# Side-chain changes at a nanobody interface with a Thermoprotei transcriptional regulator

The surface covered by the nanobody lay along the C-terminal helix of a transcriptional regulator from Thermoprotei and extended onto neighbouring loops, mixing charged, aromatic and aliphatic side chains. All structures and binding changes described here were computed predictions, not experimental observations.

Target sequence, possibly one domain of the protein: MGLVSSLSDKVAEVLSSKTRVKILKLLCEHGSLNISAIVRLTKLNHKVVKKGLQYLIEQGVIYEISLGRVKTYRLNPANPVARVIYELFTS

Starting nanobody: QVQLQESGGGLVQAGGSLRLSCAASGRTSDISRMGWFRQAPGKEREFVAAVMRLIGKTYNADSVKGRFTISRDNAKNTVSLQMNSLKPEDTAVYYCAAQVFGSPRPDEYDYWGQGTQVTVSS

Predicted structure:
């Protein structure tokens, strides 16, 4: 046991939601997207997408960037979980 | 921001073996994939092999399957290409290439080495 769960355990936890998997695949494919684009491309409702994004931000897997009034989301290159997920979904 | 240095090229007889190495320096934590390409005189550059940095999945061109093995050493930030059963048609300049995390062109490599000559004589 350490202060951080094993990398594989954390990846499994992050990928345990179909919503989160769909969001992450899109961000790997497109680099960054705003919430409206994520909703349109996933075909999920806005509330579900927002909760998925909030979880991913809380876990440090993605982060939010403000471009004026528009908020976009992208994978966090400093996060080891994000780096593994990127490789999995771009392999 | 990433520099790539190939080594291990040279002259070898057909049927022989050679091992290429590529050392990465700079912002190596950004690298998600490293690979080898080659270019023979008068031909277009072609893909040879690649490996994902973290998950370790490897890819080989059909022309080299069973003969070439790519491997990585993340502690040294190197990738190697073991080339066995070499043929004269393997003669080319071999280039190391790297793709970085989050690149908007996930099917293209962002950084390239200067190349190392491999010559296979019959």
């Amino acid at each position: 046991m350490g202060l951080v769960s094993s990398l594989s355990d954390k990846v499994a936890e992050v990928l345990s939601s179909k919503t989160r998997v769909k969001i992450l695949k899109l961000l790997c494919e497109h680099g960054s997207l705003n919430i409206s684009a994520i909703v349109r491309l996933t075909k999920l409702n806005h509330k579900v997408v927002k909760k998925g994004l909030q979880y991913l931000i809380e876990q440090g897997v993605i982060y939010e960037i403000s471009l004026g009034r528009v908020k976009t989301y992208r994978l966090n290159p400093a996060n080891p979980v994000a780096r593994v997920i990127y490789e999995l979904f771009t392999s | 921001q990433v520099q790539l240095q190939e080594s291990g090229g040279g002259l070898v007889q057909a049927g022989g073996s050679l091992r290429l190495s590529c050392a990465a320096s700079g912002r190596t934590s950004d690298i998600s994939r490293m690979g080898w390409f080659r270019q023979a005189p008068g031909k277009e550059r072609e893909f040879v092999a690649a490996v994902m940095r973290l998950i370790g999945k490897t890819y080989n061109a059909d022309s080299v399957k069973g003969r070439f093995t790519i491997s990585r050493d993340n502690a040294k930030n190197t990738v190697s290409l073991q080339m066995n059963s070499l043929k004269p048609e393997d003669t080319a300049v071999y280039y190391c290439a790297a793709q970085v995390f989050g690149s908007p062109r996930p099917d293209e490599y962002d950084y390239w080495g200067q190349g190392t000559q491999v010559t296979v004589s019959s």

Numbering is sequential along each chain and follows no antibody scheme. Edited residues always belong to the binder, and the baseline is the best design at each point.

## 1. Mutant S29E+S32Q+V100D+G102L

In the starting binder, S32 in CDR1 rested against target Y86, to which G102 in CDR3 made a backbone hydrogen bond. S29 and V100 grazed target R83 and Y86, respectively. Under these edits, predicted affinity moved sharply downward, and no reliable pose emerged. Larger side chains may have crowded target Y86, although no single edit could be blamed.

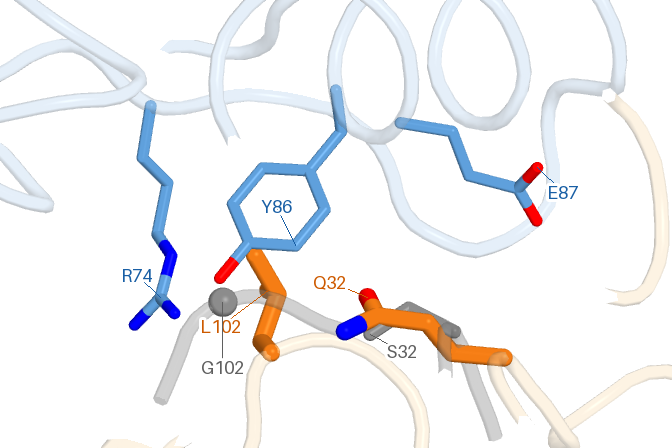
S32Q and G102L near target R74, Y86 and E87, with old side chains gray, new ones orange and target residues blue. Here and below, any dashes link polar atoms that lie close in one sampled model; the discussion ignores those that don't recur across predictions.

## 2. Mutant F101Y

F101 in CDR3 lay against target L75, N76, P77, A82, R83 and Y86. Under F101Y, predicted binding was better, and this mutant became the baseline.

Y101 still packed against target P77, R83 and Y86, and added packing and a hydrogen bond with E87. Backbone hydrogen bonds formed from binder S29 to target R83 and from binder S103 to target Y86, while G102 lost its bond and I55 left target L88. The hydroxyl probably gave the target's carboxylate a partner while preserving aromatic packing.

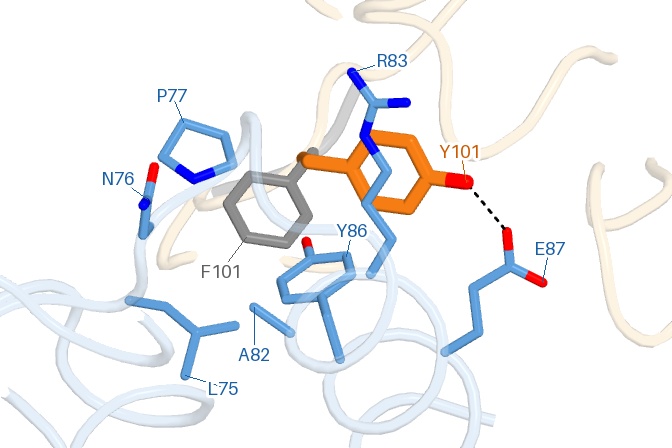
F101Y among target L75, N76, P77, A82, R83, Y86 and E87.

## 3. Mutant S29G+R33K+L54Y+I55L

In CDR1, S29 bonded to target R83, and R33 to the backbone of target T90. In CDR2, L54 packed against target R83, V84 and E87, and I55 against E87. The predicted effect on binding, judged against the baseline, was a reduction.

The pose shifted, and K33 had no stable contact. G29, Y54 and L55 kept their predecessors' partners, L55 reached target L88, and binder D30 gained a salt bridge to target R83, but binder S32 and M52 each lost packing. The shorter lysine or the bulkier tyrosine may have contributed.

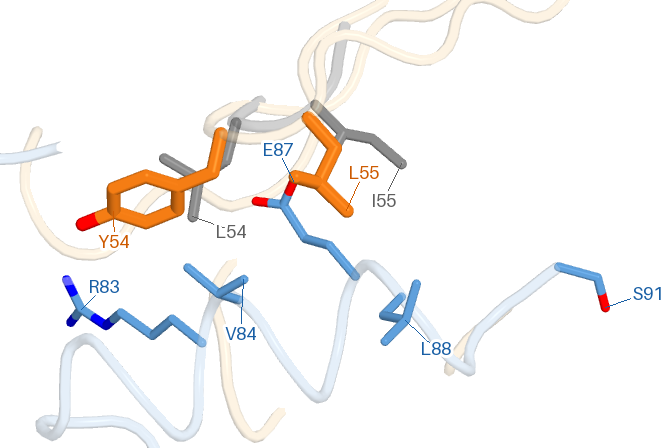
L54Y and I55L beside target R83, V84, E87, L88 and S91.

## 4. Mutant M52N+Y101W+S103N+D107G

M52 in CDR2 contacted target E87 and S91. Y101 and S103 hydrogen-bonded to target E87 and Y86, respectively, and D107 had no regular partner. In this variant, the modelled interaction was greatly weakened, and the binder could not be placed reliably. Losing the methionine packing and the tyrosine hydroxyl was a plausible cause.

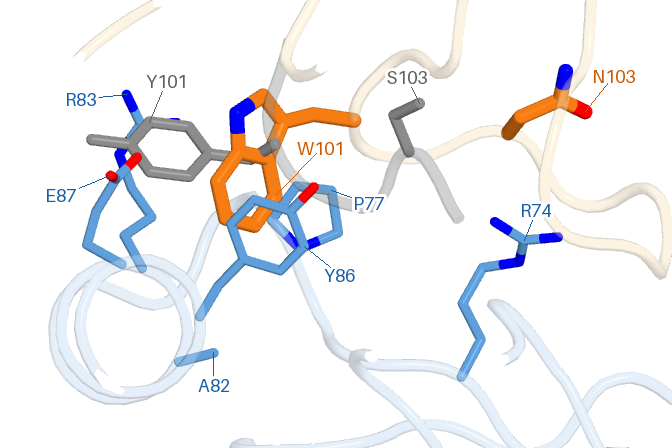
Y101W and S103N near target R74, P77, R83, Y86 and E87.

## 5. Mutant L54N

L54 covered target R83, V84 and E87, and its backbone bonded to E87. With L54N, the binder was predicted to hold the target less firmly.

N54 gained a hydrogen bond to target E87 but no longer packed against R83 or V84. Binder Y101 left target P77, and binder R53 approached the similarly charged target R83. The polar bond apparently did not repay the lost nonpolar contact.

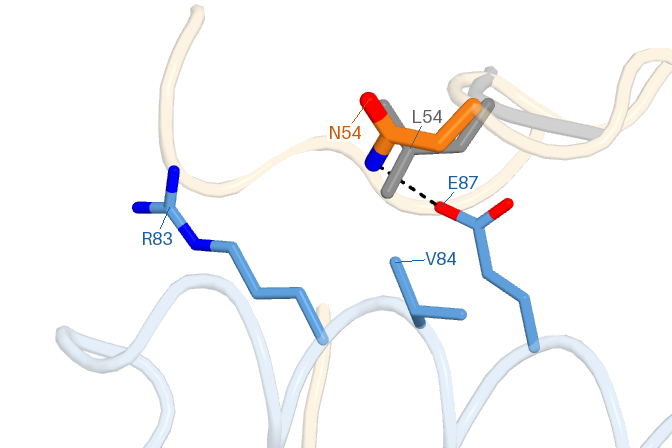
L54N against target R83, V84 and E87.

## 6. Mutant S32R+M52R+L54N+I55S

Binder S32 touched target Y86, while M52, L54 and I55 clustered around target E87. These edits, when placed in the baseline, shifted predicted binding very unfavorably and left no dependable pose. Replacing the hydrophobic CDR2 cluster with polar and charged groups probably compounded the cost of L54N.

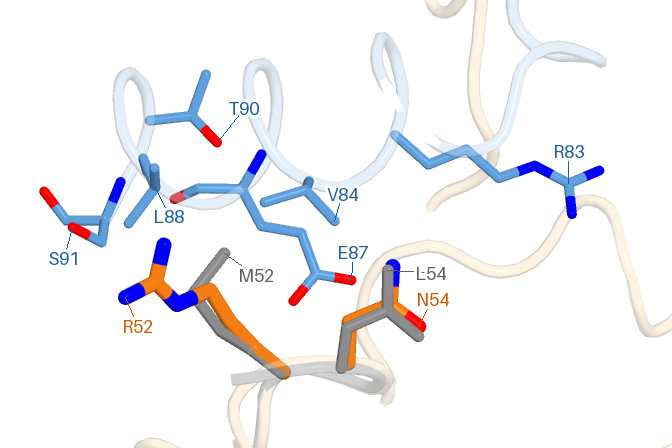
M52R and L54N, overlaid on the baseline pose, near target R83, V84, E87 and S91.

## 7. Mutant R33I+L54Q+I55V+Y101W

R33 bonded to target T90, and L54, I55 and Y101 all met target E87. Under this combination, computed affinity fell steeply, with no trustworthy structure. Isoleucine cannot reproduce the side-chain hydrogen bond of arginine, and glutamine is more polar than leucine, so several contacts may have failed together.

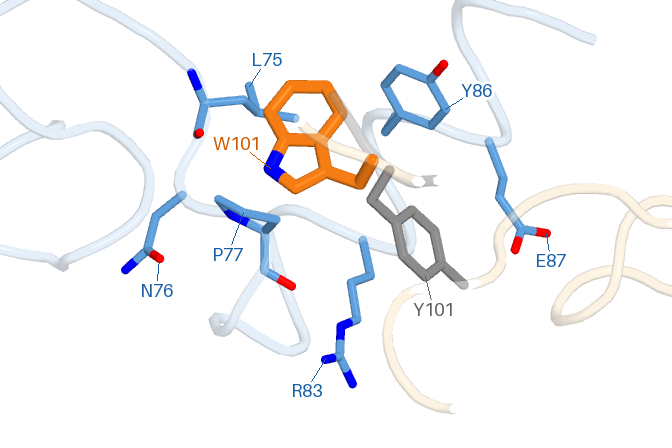
Y101W, overlaid on the baseline pose, among target L75, N76, P77, R83, Y86 and E87.

## 8. Mutant S29D

S29 reached target R83 through a backbone hydrogen bond. Under S29D, predicted binding was essentially unaffected, and the edit was not kept. D29 made the same bond without forming a salt bridge, and binder R53 drew near target R83. A main-chain contact would plausibly be indifferent to this exchange.

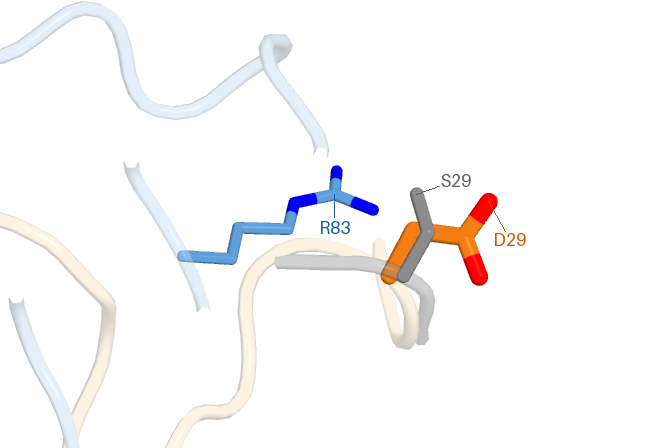
S29D beside target R83.

## 9. Mutant S29P+S32N+Y101F+G102S

Binder S29, S32 and Y101 engaged target R83, Y86 and E87, while G102 skimmed target G31, R74 and Y86. The computed effect, relative to the baseline, was a large reduction in binding, and the pose was uncertain. Y101F reversed an earlier gain, and introducing proline or removing glycine may also have distorted the loops.

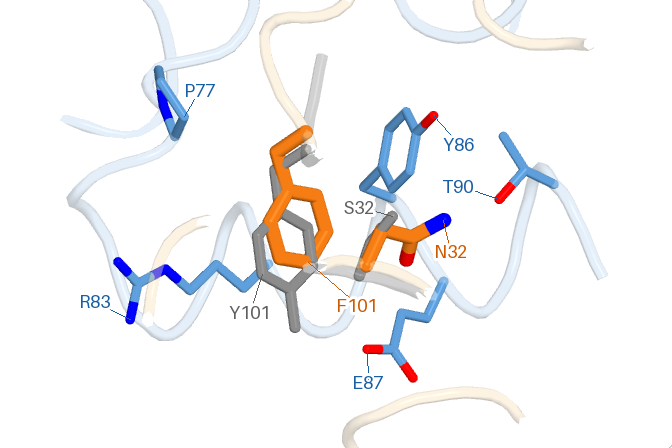
Y101F and S32N, overlaid on the baseline pose, near target P77, R83, Y86, E87 and T90.

## 10. Mutant S32V+Y59H+S103F+P104T

Binder S32 and S103 contacted target Y86, Y59 in CDR2 lay on target S91, and P104 in CDR3 on target H30. In this variant, the predicted interaction was weakened.

V32 kept its packing, but H59 and T104 had no lasting contacts, and F103 only brushed target L27, G31 and R74. Binder Y101 lost packing against target P77 and E87. These losses seemingly outweighed a new salt bridge from binder D30 to target R83 and the return of I55 to target L88.

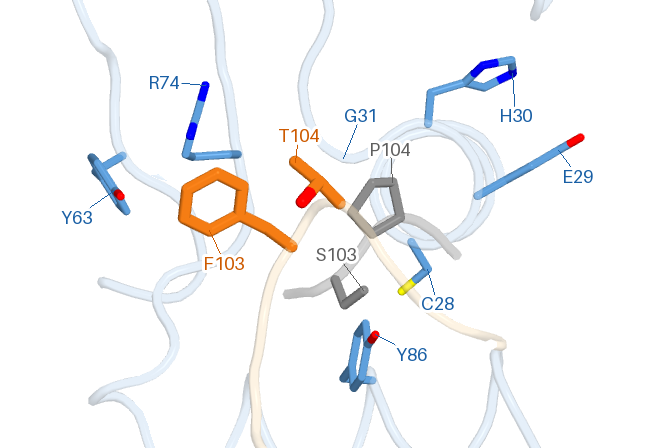
S103F and P104T near target C28, H30, G31, R74 and Y86.

## 11. Mutant L54G+I55V+Y59E+Y101A

L54, I55 and Y101 lined the target's C-terminal helix, and Y59 met target S91. With these edits, the binder was expected to hold the target far less firmly, and no credible pose was found. Truncation to glycine and alanine presumably removed much of the packing along the helix.

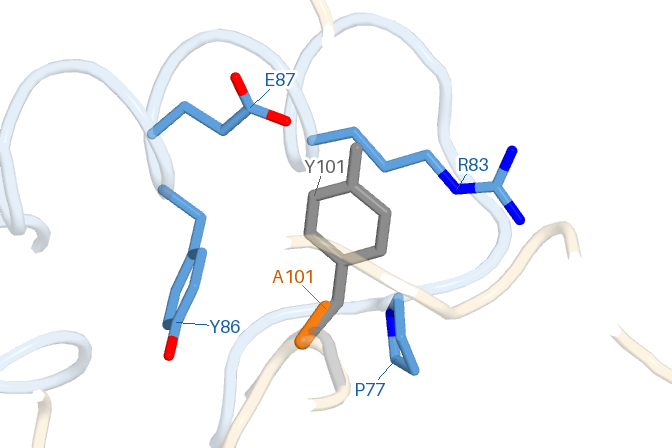
Y101A, overlaid on the baseline pose, near target P77, R83, Y86 and E87.

## 12. Mutant S29D+S32A+Y59N+S103Y

S29 bonded to target R83, binder S32 and S103 contacted target Y86, and Y59 rested on target S91. Placed in the baseline, these edits shifted predicted binding very favorably, and all were carried forward.

Y103 packed against target G31 and R74 and hydrogen-bonded to the backbone of target H30. D29 and A32 preserved the earlier contacts, whereas N59 scarcely reached target S91. Binder D30 gained a salt bridge to target R83, although binder R53 also approached that positive charge, and R33 added a hydrogen bond to target T90.

Y103 offered the likeliest explanation, since its hydroxyl could make a bond unavailable to F103 in mutant 10, but it was not tested alone. S29D had been neutral by itself, and the salt bridge had also appeared in poorer mutants.

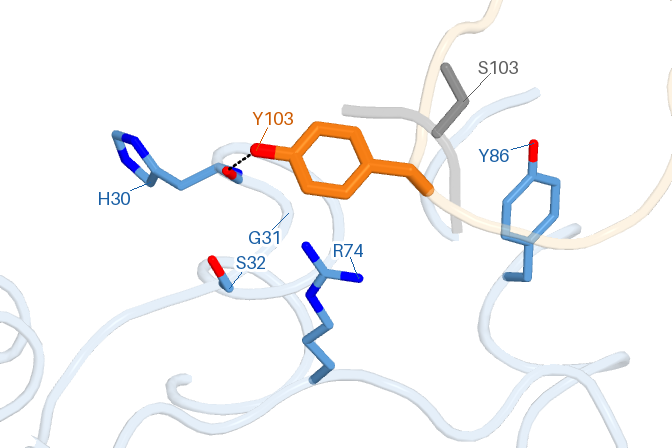
S103Y beside target H30, G31, S32, R74 and Y86.

## 13. Mutant D30Q+R33H+Y101D+P104L

D30 paired with target R83, R33 bonded to target T90 and Y101 to target E87, and P104 now sat against target C28, G31 and Y86. Under these edits, modelled affinity moved far downward, with no settled pose. Likely contributors included the removal of the D30 charge and an aspartate placed near the acidic target E87.

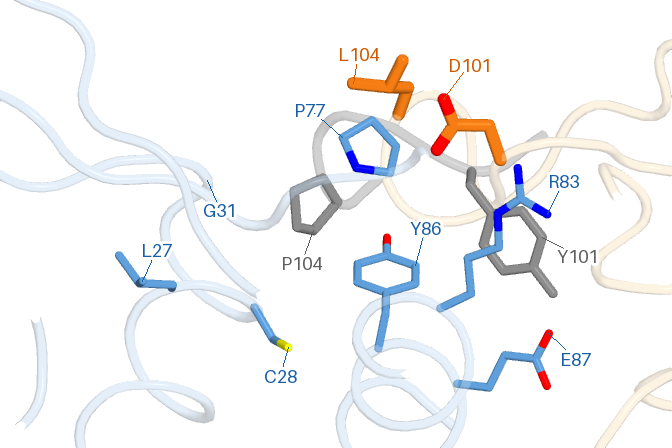
Y101D and P104L among target C28, G31, P77, R83, Y86 and E87.

## 14. Mutant P106N

P106 in CDR3 made only glancing contact with target T90. Under P106N, predicted binding was worse. N106 found no stable partner, binder Y103 lost its bond to target H30, and binder P104 lost packing against target G31 and Y86. The rigid proline probably held the loop in a shape that presented those neighbours.

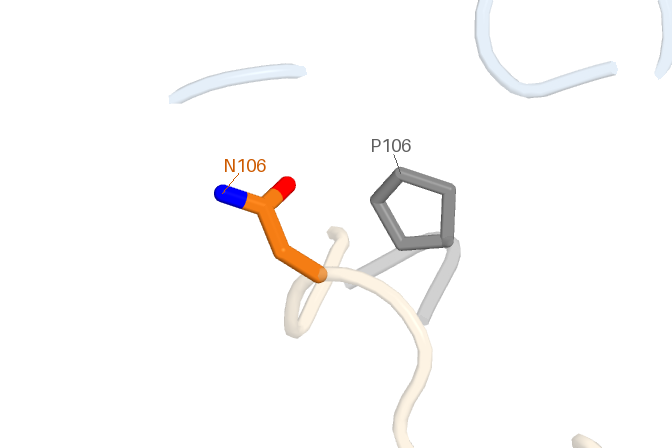
P106N, with the old binder overlaid on the new pose and no target residue near enough to draw.

## 15. Mutant D30Q+I55N+V100W+Y101Q

D30 paired with target R83, I55 covered target E87 and L88, V100 grazed target Y86, and Y101 lay between target P77 and the helix. The predicted effect on binding was a large reduction from the baseline, and the complex could not be modelled reliably. Charge pairing and nonpolar packing may have been lost together.

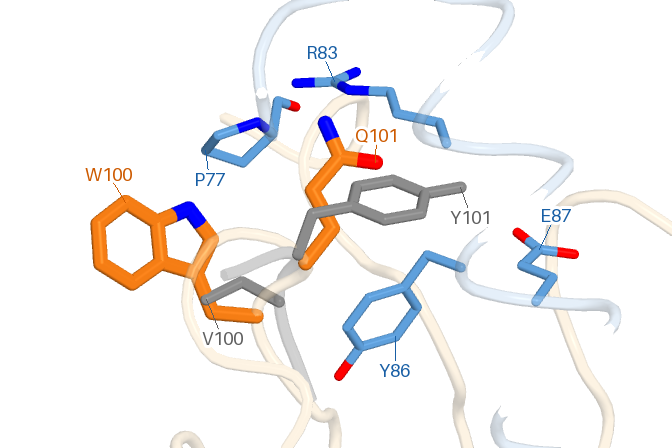
Y101Q and V100W, overlaid on the baseline pose, near target P77, R83, Y86 and E87.

## 16. Mutant L54N

In this baseline, L54 still lay across target R83, V84 and E87. In the L54N variant, the computed interaction was greatly weakened. N54 again engaged only target E87, while binder D30 lost its salt bridge and R33 its added bond to target T90. These secondary losses may explain why the penalty exceeded that of mutant 5.

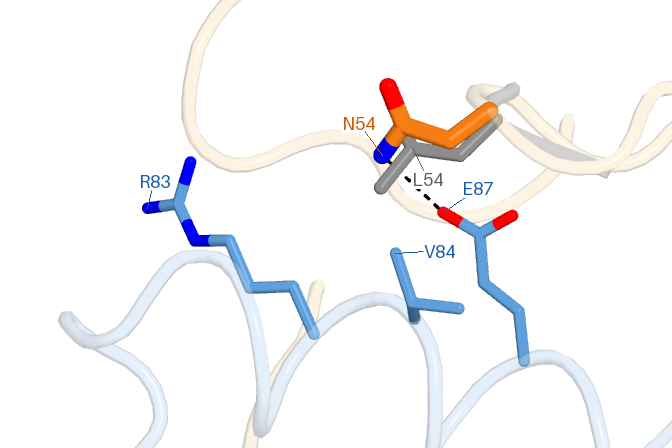
L54N beside target R83, V84 and E87.

## The final design and the preferences of the target

The best design was mutant 12, which carried S29D+S32A+Y59N+F101Y+S103Y relative to the start. It was predicted to bind far better than the starting nanobody, through a confidently modelled interface.

Final sequence: QVQLQESGGGLVQAGGSLRLSCAASGRTDDIARMGWFRQAPGKEREFVAAVMRLIGKTNNADSVKGRFTISRDNAKNTVSLQMNSLKPEDTAVYYCAAQVYGYPRPDEYDYWGQGTQVTVSS

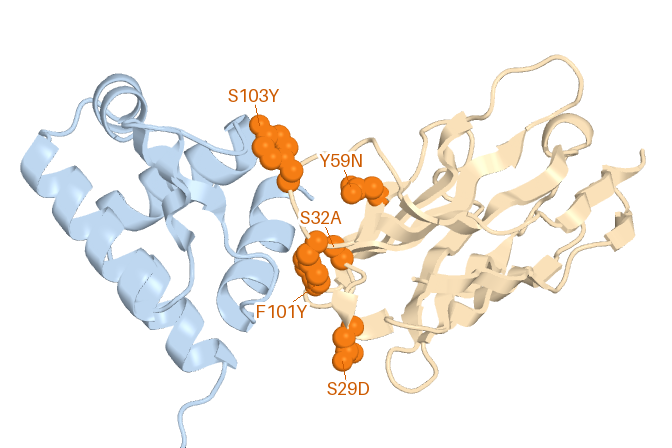
The final complex, with the target pale blue, the binder pale orange and side chains differing from the start as orange spheres.

The predictions favored a binder that packed along the target helix from R83 to T90 while satisfying its polar groups. Single edits supported tyrosine at binder position 101 to bond with target E87, leucine at 54 to cover target R83 and V84, and proline at 106, probably to shape CDR3.

Evidence from combined edits was less direct. It favored tyrosine at binder position 103 against target H30, G31 and R74, proline at 104, arginine at 33 for target T90, aspartate at 30 for target R83, hydrophobic residues at 52 and 55, and small residues at 32 and 102. The predictions disfavored trading CDR2 packing for polar contacts or replacing binder P106, and every combination that removed Y101 fared far worse.